# Nanobody design review: Vibrionaceae phage baseplate protein

The target is a phage baseplate protein from Vibrionaceae.

Target sequence: MIAIDPESGRTVTGEAALLCRFKKILTTVPTSRAKRREVGNRALSLLGKRQTPTTAMIVQNLTLEALSLPVNGLTEFTATRCQANPTKTGFEVAVYGIWQGRTLTLTGAL

Starting nanobody, numbered sequentially along the chain: EVQLVESGGGTVQPGGSLRLSCEVSGTSFIILGMGWDRQAPGKQRELVATIVINGDTEYADSVKGRFAISRDKDKNTVYLEMNNLKPEDTAVYYCDVASYLRGRPGLEDSWGQGTQVTVSS

Modelled complex:
Amino acid sequence: MIAIDPESGRTVTGEAALLCRFKKILTTVPTSRAKRREVGNRALSLLGKRQTPTTAMIVQNLTLEALSLPVNGLTEFTATRCQANPTKTGFEVAVYGIWQGRTLTLTGAL
Amino acid sequence: EVQLVESGGGTVQPGGSLRLSCEVSGTSFIILGMGWDRQAPGKQRELVATIVINGDTEYADSVKGRFAISRDKDKNTVYLEMNNLKPEDTAVYYCDVASYLRGRPGLEDSWGQGTQVTVSS
């Protein structure tokens, strides 16, 4: 996997490129277009909700669902667990998974 | 406004069963997930079970194999079947729903008073 780091102009590969794609999907608001596949993360709709254990678990599951959808472009990453911790403005998420036979953790903010 | 009505609590002996229900009503909304938390006296509120819009379920480790969450899409109702109840399951059980109104972000404060479950030896 290859991407260009916009700040340095250098090619980034492997995990750095994966992280860039992950962060984009994590913060992409799903479109309301009726015939478009669900692109993005539906958990973003919950950012204004009261922070409860149930809400946190739902955020984790919706994030895992988003990462599993082919339309979001991360299907080569197999997410196994997501942990969502409340913050003042939303959630900090850690997604654990396997990419190209390696265990790794992706982190980002909602 | 989203409104929740919880029912099904009560007192049972260890090994007994209860079925909790939570009916969700209100104006047009999209439910992304539903679930149950519980809080025992002097303890923190903790997750019990959740079911999300795609049907996936999650359970706290302490209740796996004994509790089952399900949803009736026609009535926007979530159920919690509780089997093989233990004294440590004694708590107030709160229904919670993660939903939003079409065209606006955010959700209402929507959990109710809770329903008491008491497992006495």

All structures here are predicted, and every binding outcome is inferred from them without measurement.

## G33Q and S110R

Mutant: G33Q with S110R; predicted classification: strongly affinity-reducing. In the starting binder, G33 in CDR1 grazes target I58, and S110 in CDR3 grazes target R50. The mutant cannot be placed reliably on the target. Glutamine may crowd I58, or arginine may repel R50, but the effects cannot be separated. Neither mutation is kept.

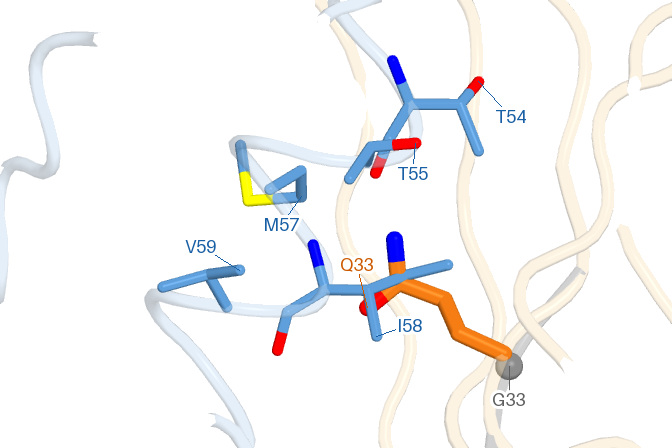
G33Q overlaid on the earlier pose near target T54, M57 and I58, with the old side chain gray, the new one orange and target residues blue. In every panel, a dashed line is a polar contact in that particular model; the text follows the consensus of the predictions, so the two can differ.

## T50V

Assessed with T50V, the binder is predicted to outperform the starting design. This CDR2 threonine lies against target T54 and M57, whereas valine lies against M57 and I58. Replacing a hydroxyl with a methyl plausibly suits that nonpolar patch. Binder N54, D56 and E58 also gain hydrogen bonds to target N61, although binder A98 loses contact with I58. T50V is carried forward.

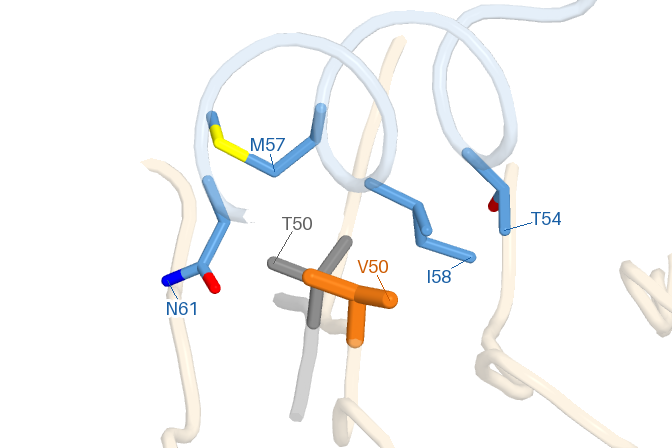
T50V with target T54, M57, I58 and N61.

## V52I

For the V52I mutant, modelled binding shows a loss relative to the best design so far. The longer CDR2 side chain shifts from target N61 and L62 to I58 and N61, and binder A98 regains I58. However, binder N54 loses its hydrogen bonds to target N61 and E65, and binder D56 loses its bond to N61. The new packing apparently fails to repay those losses, so valine stays.

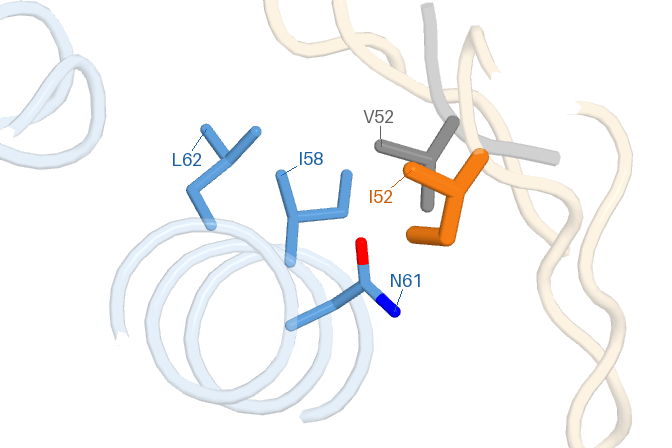
V52I with target I58, N61 and L62.

## V97W and G106M

In the presence of V97W and G106M, both in CDR3, predicted binding appears greatly diminished. Binder position 97, previously without a stable contact, forms a backbone hydrogen bond to target K49. Where G106 only skims target S45 and L47, methionine rests on S45 and K49. Elsewhere, binder L32 leaves target L46, and binder N54 loses its bonds to target N61 and E65. These changes do not clearly explain so large a drop. Both mutations are discarded.

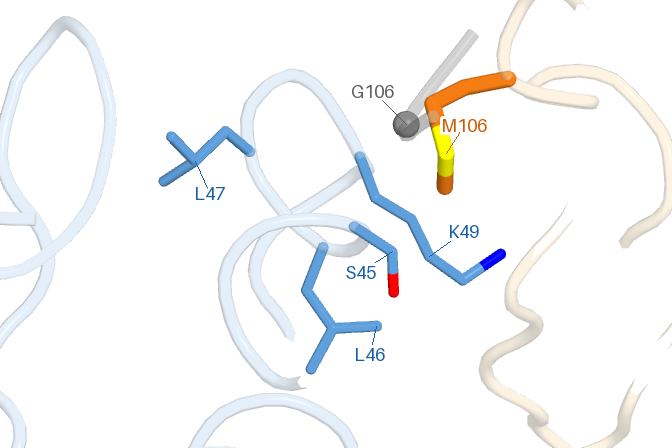
G106M with target S45, L46, L47 and K49.

## I30L, V50T, T57I and Y100F

Mutant: I30L, V50T, T57I and Y100F; predicted classification: strongly affinity-reducing. Beforehand, binder I30 in CDR1 and T57 in CDR2 make no lasting contact, V50 meets target M57 and I58, and Y100 in CDR3 meets target S45. No dependable complex emerges afterward. Undoing the favorable T50V probably contributes, though it may not explain the whole loss. None is retained.

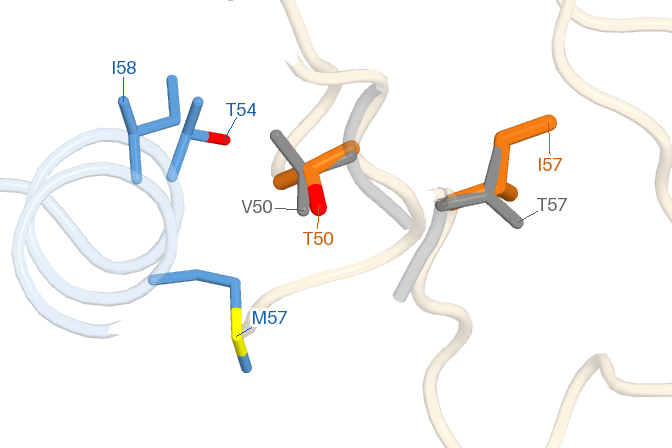
V50T and T57I with target T54, M57 and I58.

## E58Q, Y100E, L101H and R102F

Assessed with E58Q, Y100E, L101H and R102F, the binder is predicted to outperform the best design so far. In CDR2, Q58 preserves glutamate's contact with target M57 and hydrogen bond to N61, and adds packing against N61. In CDR3, E100 trades tyrosine's contact with target S45 for a salt bridge to target R42. Binder positions 101 and 102 previously lack stable contacts; now H101 brushes S45 and the F102 backbone hydrogen-bonds to it.

Binder V50 also picks up target T54, and binder D96 forms a salt bridge with target K49, while binder L32 loses target L46 and binder N54 loses its bonds to target N61 and E65. A more negative CDR3 plausibly suits the nearby basic residues, but no single mutation can be credited. All four are carried forward.

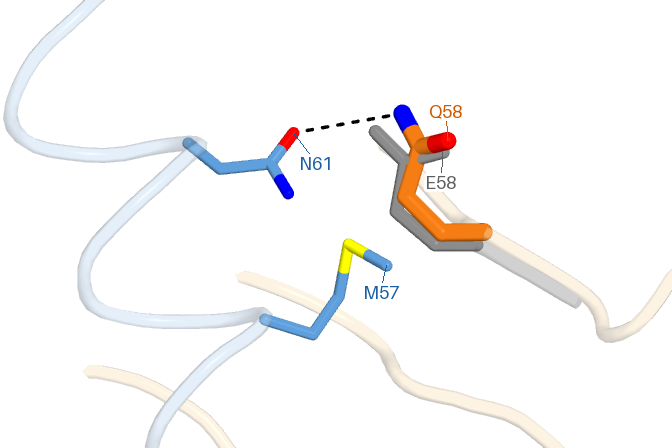
E58Q with target M57 and N61.

## G35L, V50L, D96L and G103L

For the G35L, V50L, D96L and G103L mutant, modelled binding shows a large loss relative to the best design so far. Binder G35, V50 and D96 all adjoin target T54, while G103 lightly touches target S45. Leucine cannot reproduce D96's salt bridge to target K49 or its side-chain hydrogen bonding near T52 and T55, and the added bulk may crowd T54. With no trustworthy placement for the mutant, this remains inference. The set is dropped.

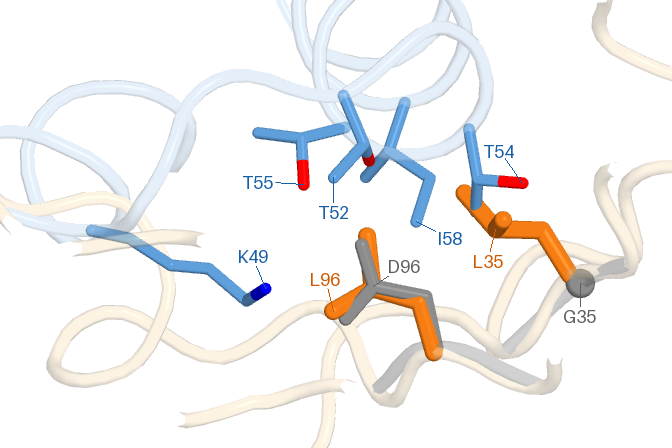
D96L and G35L overlaid on the earlier pose, with target K49, T52, T54, T55 and I58.

## V50T, E100F, H101L and F102R

In the presence of V50T, E100F, H101L and F102R, predicted binding appears greatly diminished. The bound arrangement becomes uncertain. Chemically, the mutations return a hydroxyl to the site beside target T54 and M57, remove the acid paired with target R42, and restore a positive charge to the loop by target S45. Any of these could hurt, and none is kept.

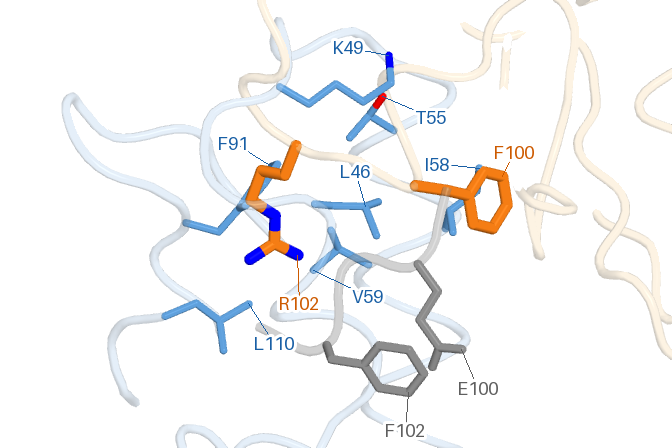
F102R and E100F overlaid on the earlier pose, with target residues including L46, K49, T55 and I58.

## Q58L

Mutant: Q58L; predicted classification: affinity-reducing. Leucine still touches target M57 but loses both the packing and the hydrogen bond that glutamine makes with target N61. This isolated change suggests that binder position 58 benefits from a polar tip as well as a nonpolar stem. Glutamine stays.

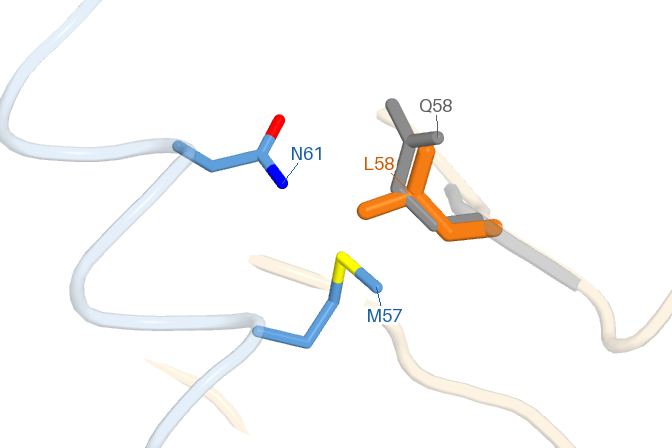
Q58L with target M57 and N61.

## V52I and I53Y

Assessed with V52I and I53Y in CDR2, the binder is predicted to outperform the best design so far. Binder I53 scarcely reaches target R42, whereas tyrosine lies against R42, L62 and E65 and hydrogen-bonds to R42 and E65. Binder I52 keeps target N61 and adds I58, and binder H101 gains a hydrogen bond to the target S45 backbone.

V52I alone is unfavorable in the earlier background, but the binder N54 bonds it disrupts there are already gone here. It may now be harmless or helpful, or tyrosine may outweigh its cost. Both mutations are carried forward.

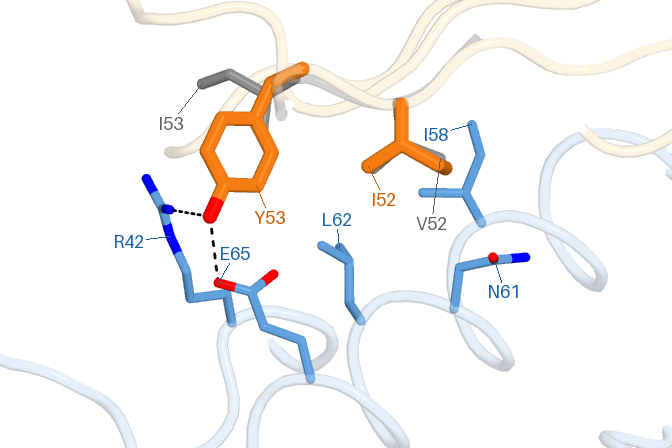
I53Y and V52I with target R42, I58, N61, L62 and E65.

## G33L, I52F, F102L and G103E

For the G33L, I52F, F102L and G103E mutant, computed binding falls far below the best design so far. In that design, binder G33 and I52 both border target I58, F102 rests on target P30, T31 and S32, and G103 skims target V29 and S45. The mutant has no convincing binding mode. Crowding at I58 and loss of the ring at binder position 102 are possible causes. The set is discarded.

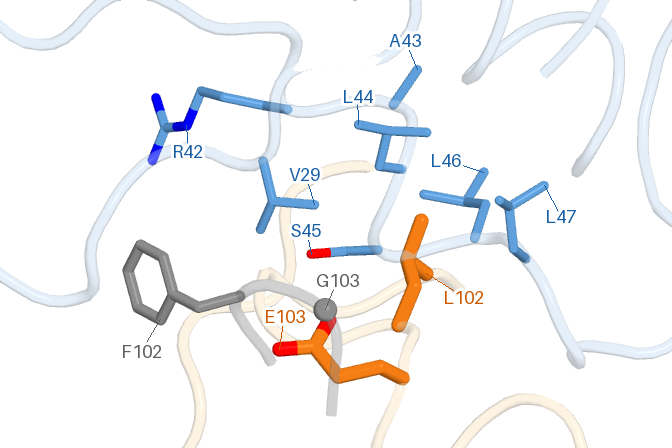
F102L and G103E overlaid on the earlier pose, with target V29 and R42 through L47.

## I52G, Y53F, S99Y and F102E

In the presence of I52G, Y53F, S99Y and F102E, predicted binding appears greatly diminished. The new contacts cannot be established. Glycine removes the side chain facing target I58 and N61, and phenylalanine lacks tyrosine's hydroxyl for bonding to target R42 and E65. In CDR3, S99Y adds bulk near target S45, and F102E replaces the ring on target P30 through S32 with a charge. None is carried forward.

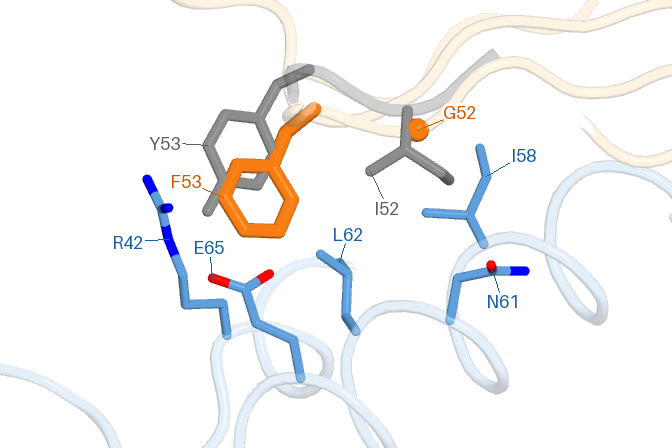
Y53F and I52G overlaid on the earlier pose, with target R42, I58, N61, L62 and E65.

## G33D and Y53R

Mutant: G33D with Y53R; predicted classification: strongly affinity-reducing. Binder D33 makes a salt bridge to target R42 and packs against I58. However, binder R53 puts a like charge beside R42 and gives up tyrosine's hydrogen bonds and its packing with target L62 and E65. Binder L32 loses target L62, I52 loses target I58, and V50 shifts from target T54 to I58. Repulsion and lost contacts seem to outweigh the salt bridge, even though binder F102 gains target V29 and R42. Both mutations are dropped.

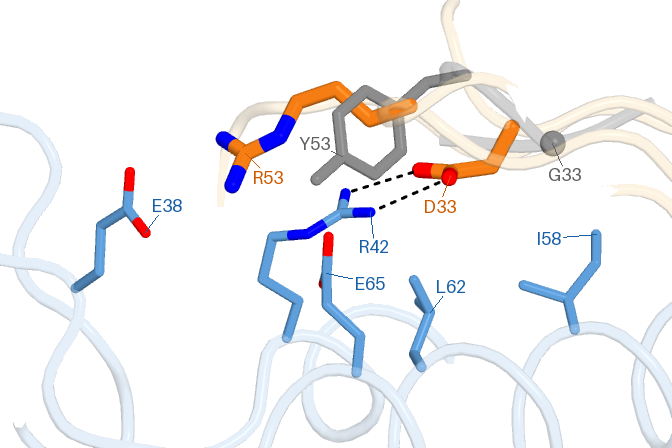
Y53R and G33D with target E38, R42, I58, L62 and E65.

## E100W and F102L

Assessed with E100W and F102L, the binder is predicted to underperform the best design so far by a wide margin. Tryptophan covers target V29, P30 and S45 but forfeits the salt bridge to R42. Leucine retains only a glancing contact with target S32. Binder G106 gains a backbone hydrogen bond with S45, but binder Y53 no longer packs against target R42, D96 loses its bond to target T55, and A98 leaves target K49. The new hydrophobic contact seems a poor substitute, and neither mutation is kept.

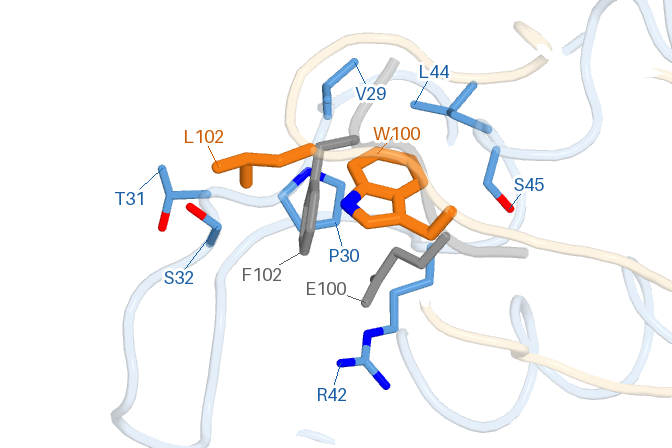
E100W and F102L with target V29 through S32, R42 and S45.

## G33L and G103T

For the G33L and G103T mutant, modelled binding shows a large loss relative to the best design so far. The binder glycines touch only lightly, G33 at target I58 and G103 at target V29 and S45, yet replacing them leaves no reliable complex. They may provide clearance or backbone flexibility, although either mutation could account for the loss. Both glycines stay.

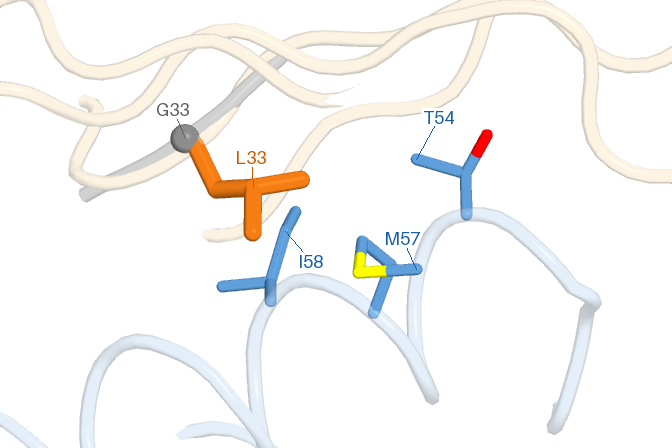
G33L overlaid on the earlier pose, with target T54, M57 and I58.

## V50T, I52V, F102R and E108Y

In the presence of V50T, I52V, F102R and E108Y, predicted binding appears greatly diminished. Binder T50 still meets target T54 and M57, but V52 loses target I58, and R102 holds none of phenylalanine's contacts. In CDR3, Y108 settles against target G48 and K49, where glutamate only grazes K49. Meanwhile, binder D96 loses its salt bridge to K49 and its bond to target T55, and binder Y53 stops packing against target R42. These losses probably outweigh the gain, and the set is discarded.

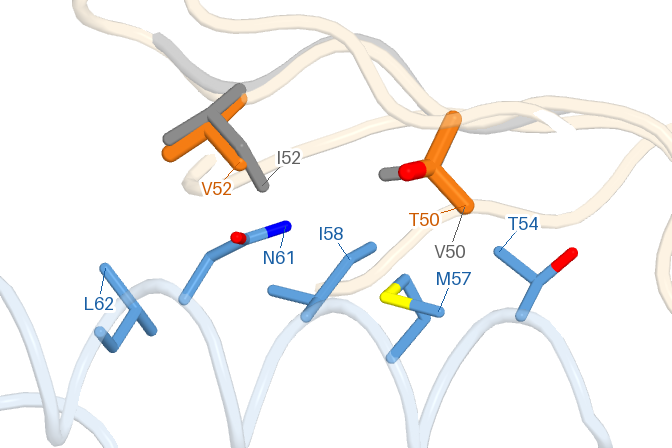
V50T and I52V with target T54, M57, I58, N61 and L62.

## The resulting design

The best design overall carries T50V, V52I, I53Y, E58Q, Y100E, L101H and R102F. It is predicted to bind far better than the starting nanobody, with moderate confidence in the modelled interface.

Final sequence: EVQLVESGGGTVQPGGSLRLSCEVSGTSFIILGMGWDRQAPGKQRELVAVIIYNGDTQYADSVKGRFAISRDKDKNTVYLEMNNLKPEDTAVYYCDVASEHFGRPGLEDSWGQGTQVTVSS

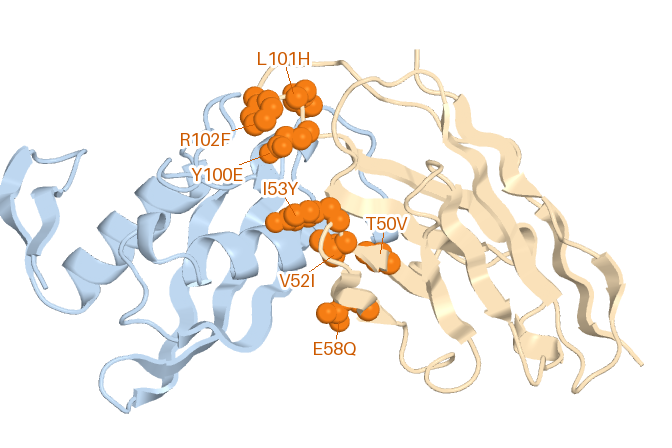
The whole final complex, with the target pale blue, the binder pale orange and side chains that differ from the start as orange spheres.

## What this target wants from a binder

Along the target helix bearing T54, M57 and I58, the predictions favor modest nonpolar side chains with hydrogen-bonding neighbors. Single mutations support valine over threonine at binder position 50, and glutamine over leucine at 58, facing target N61. Tyrosine at binder position 53 offers a ring and a hydroxyl to target R42, L62 and E65, although its benefit is seen only together with isoleucine at 52.

The target's basic residues favor acidic partners in CDR3: binder D96 pairs with target K49, E100 with target R42, and D109 with target R50. Binder F102 supplies an aromatic face for target P30 through S32, while the backbone at binder positions 101 and 102 bonds to target S45. Binder framework residues D37, R45, L47 and W111 contact the target between R50 and M57 in both the starting and final designs; they and D109 remain untested by mutation.

The predictions disfavor a positive charge at binder position 53, removal of the acids at 96 and 100, replacement of F102, and larger residues at G33, G35 or G103. These cautions all come from combined mutations, so the cost of each alone is uncertain. Overall, the predictions favor preserving the existing salt bridges and hydrogen bonds over trading them for extra hydrophobic bulk.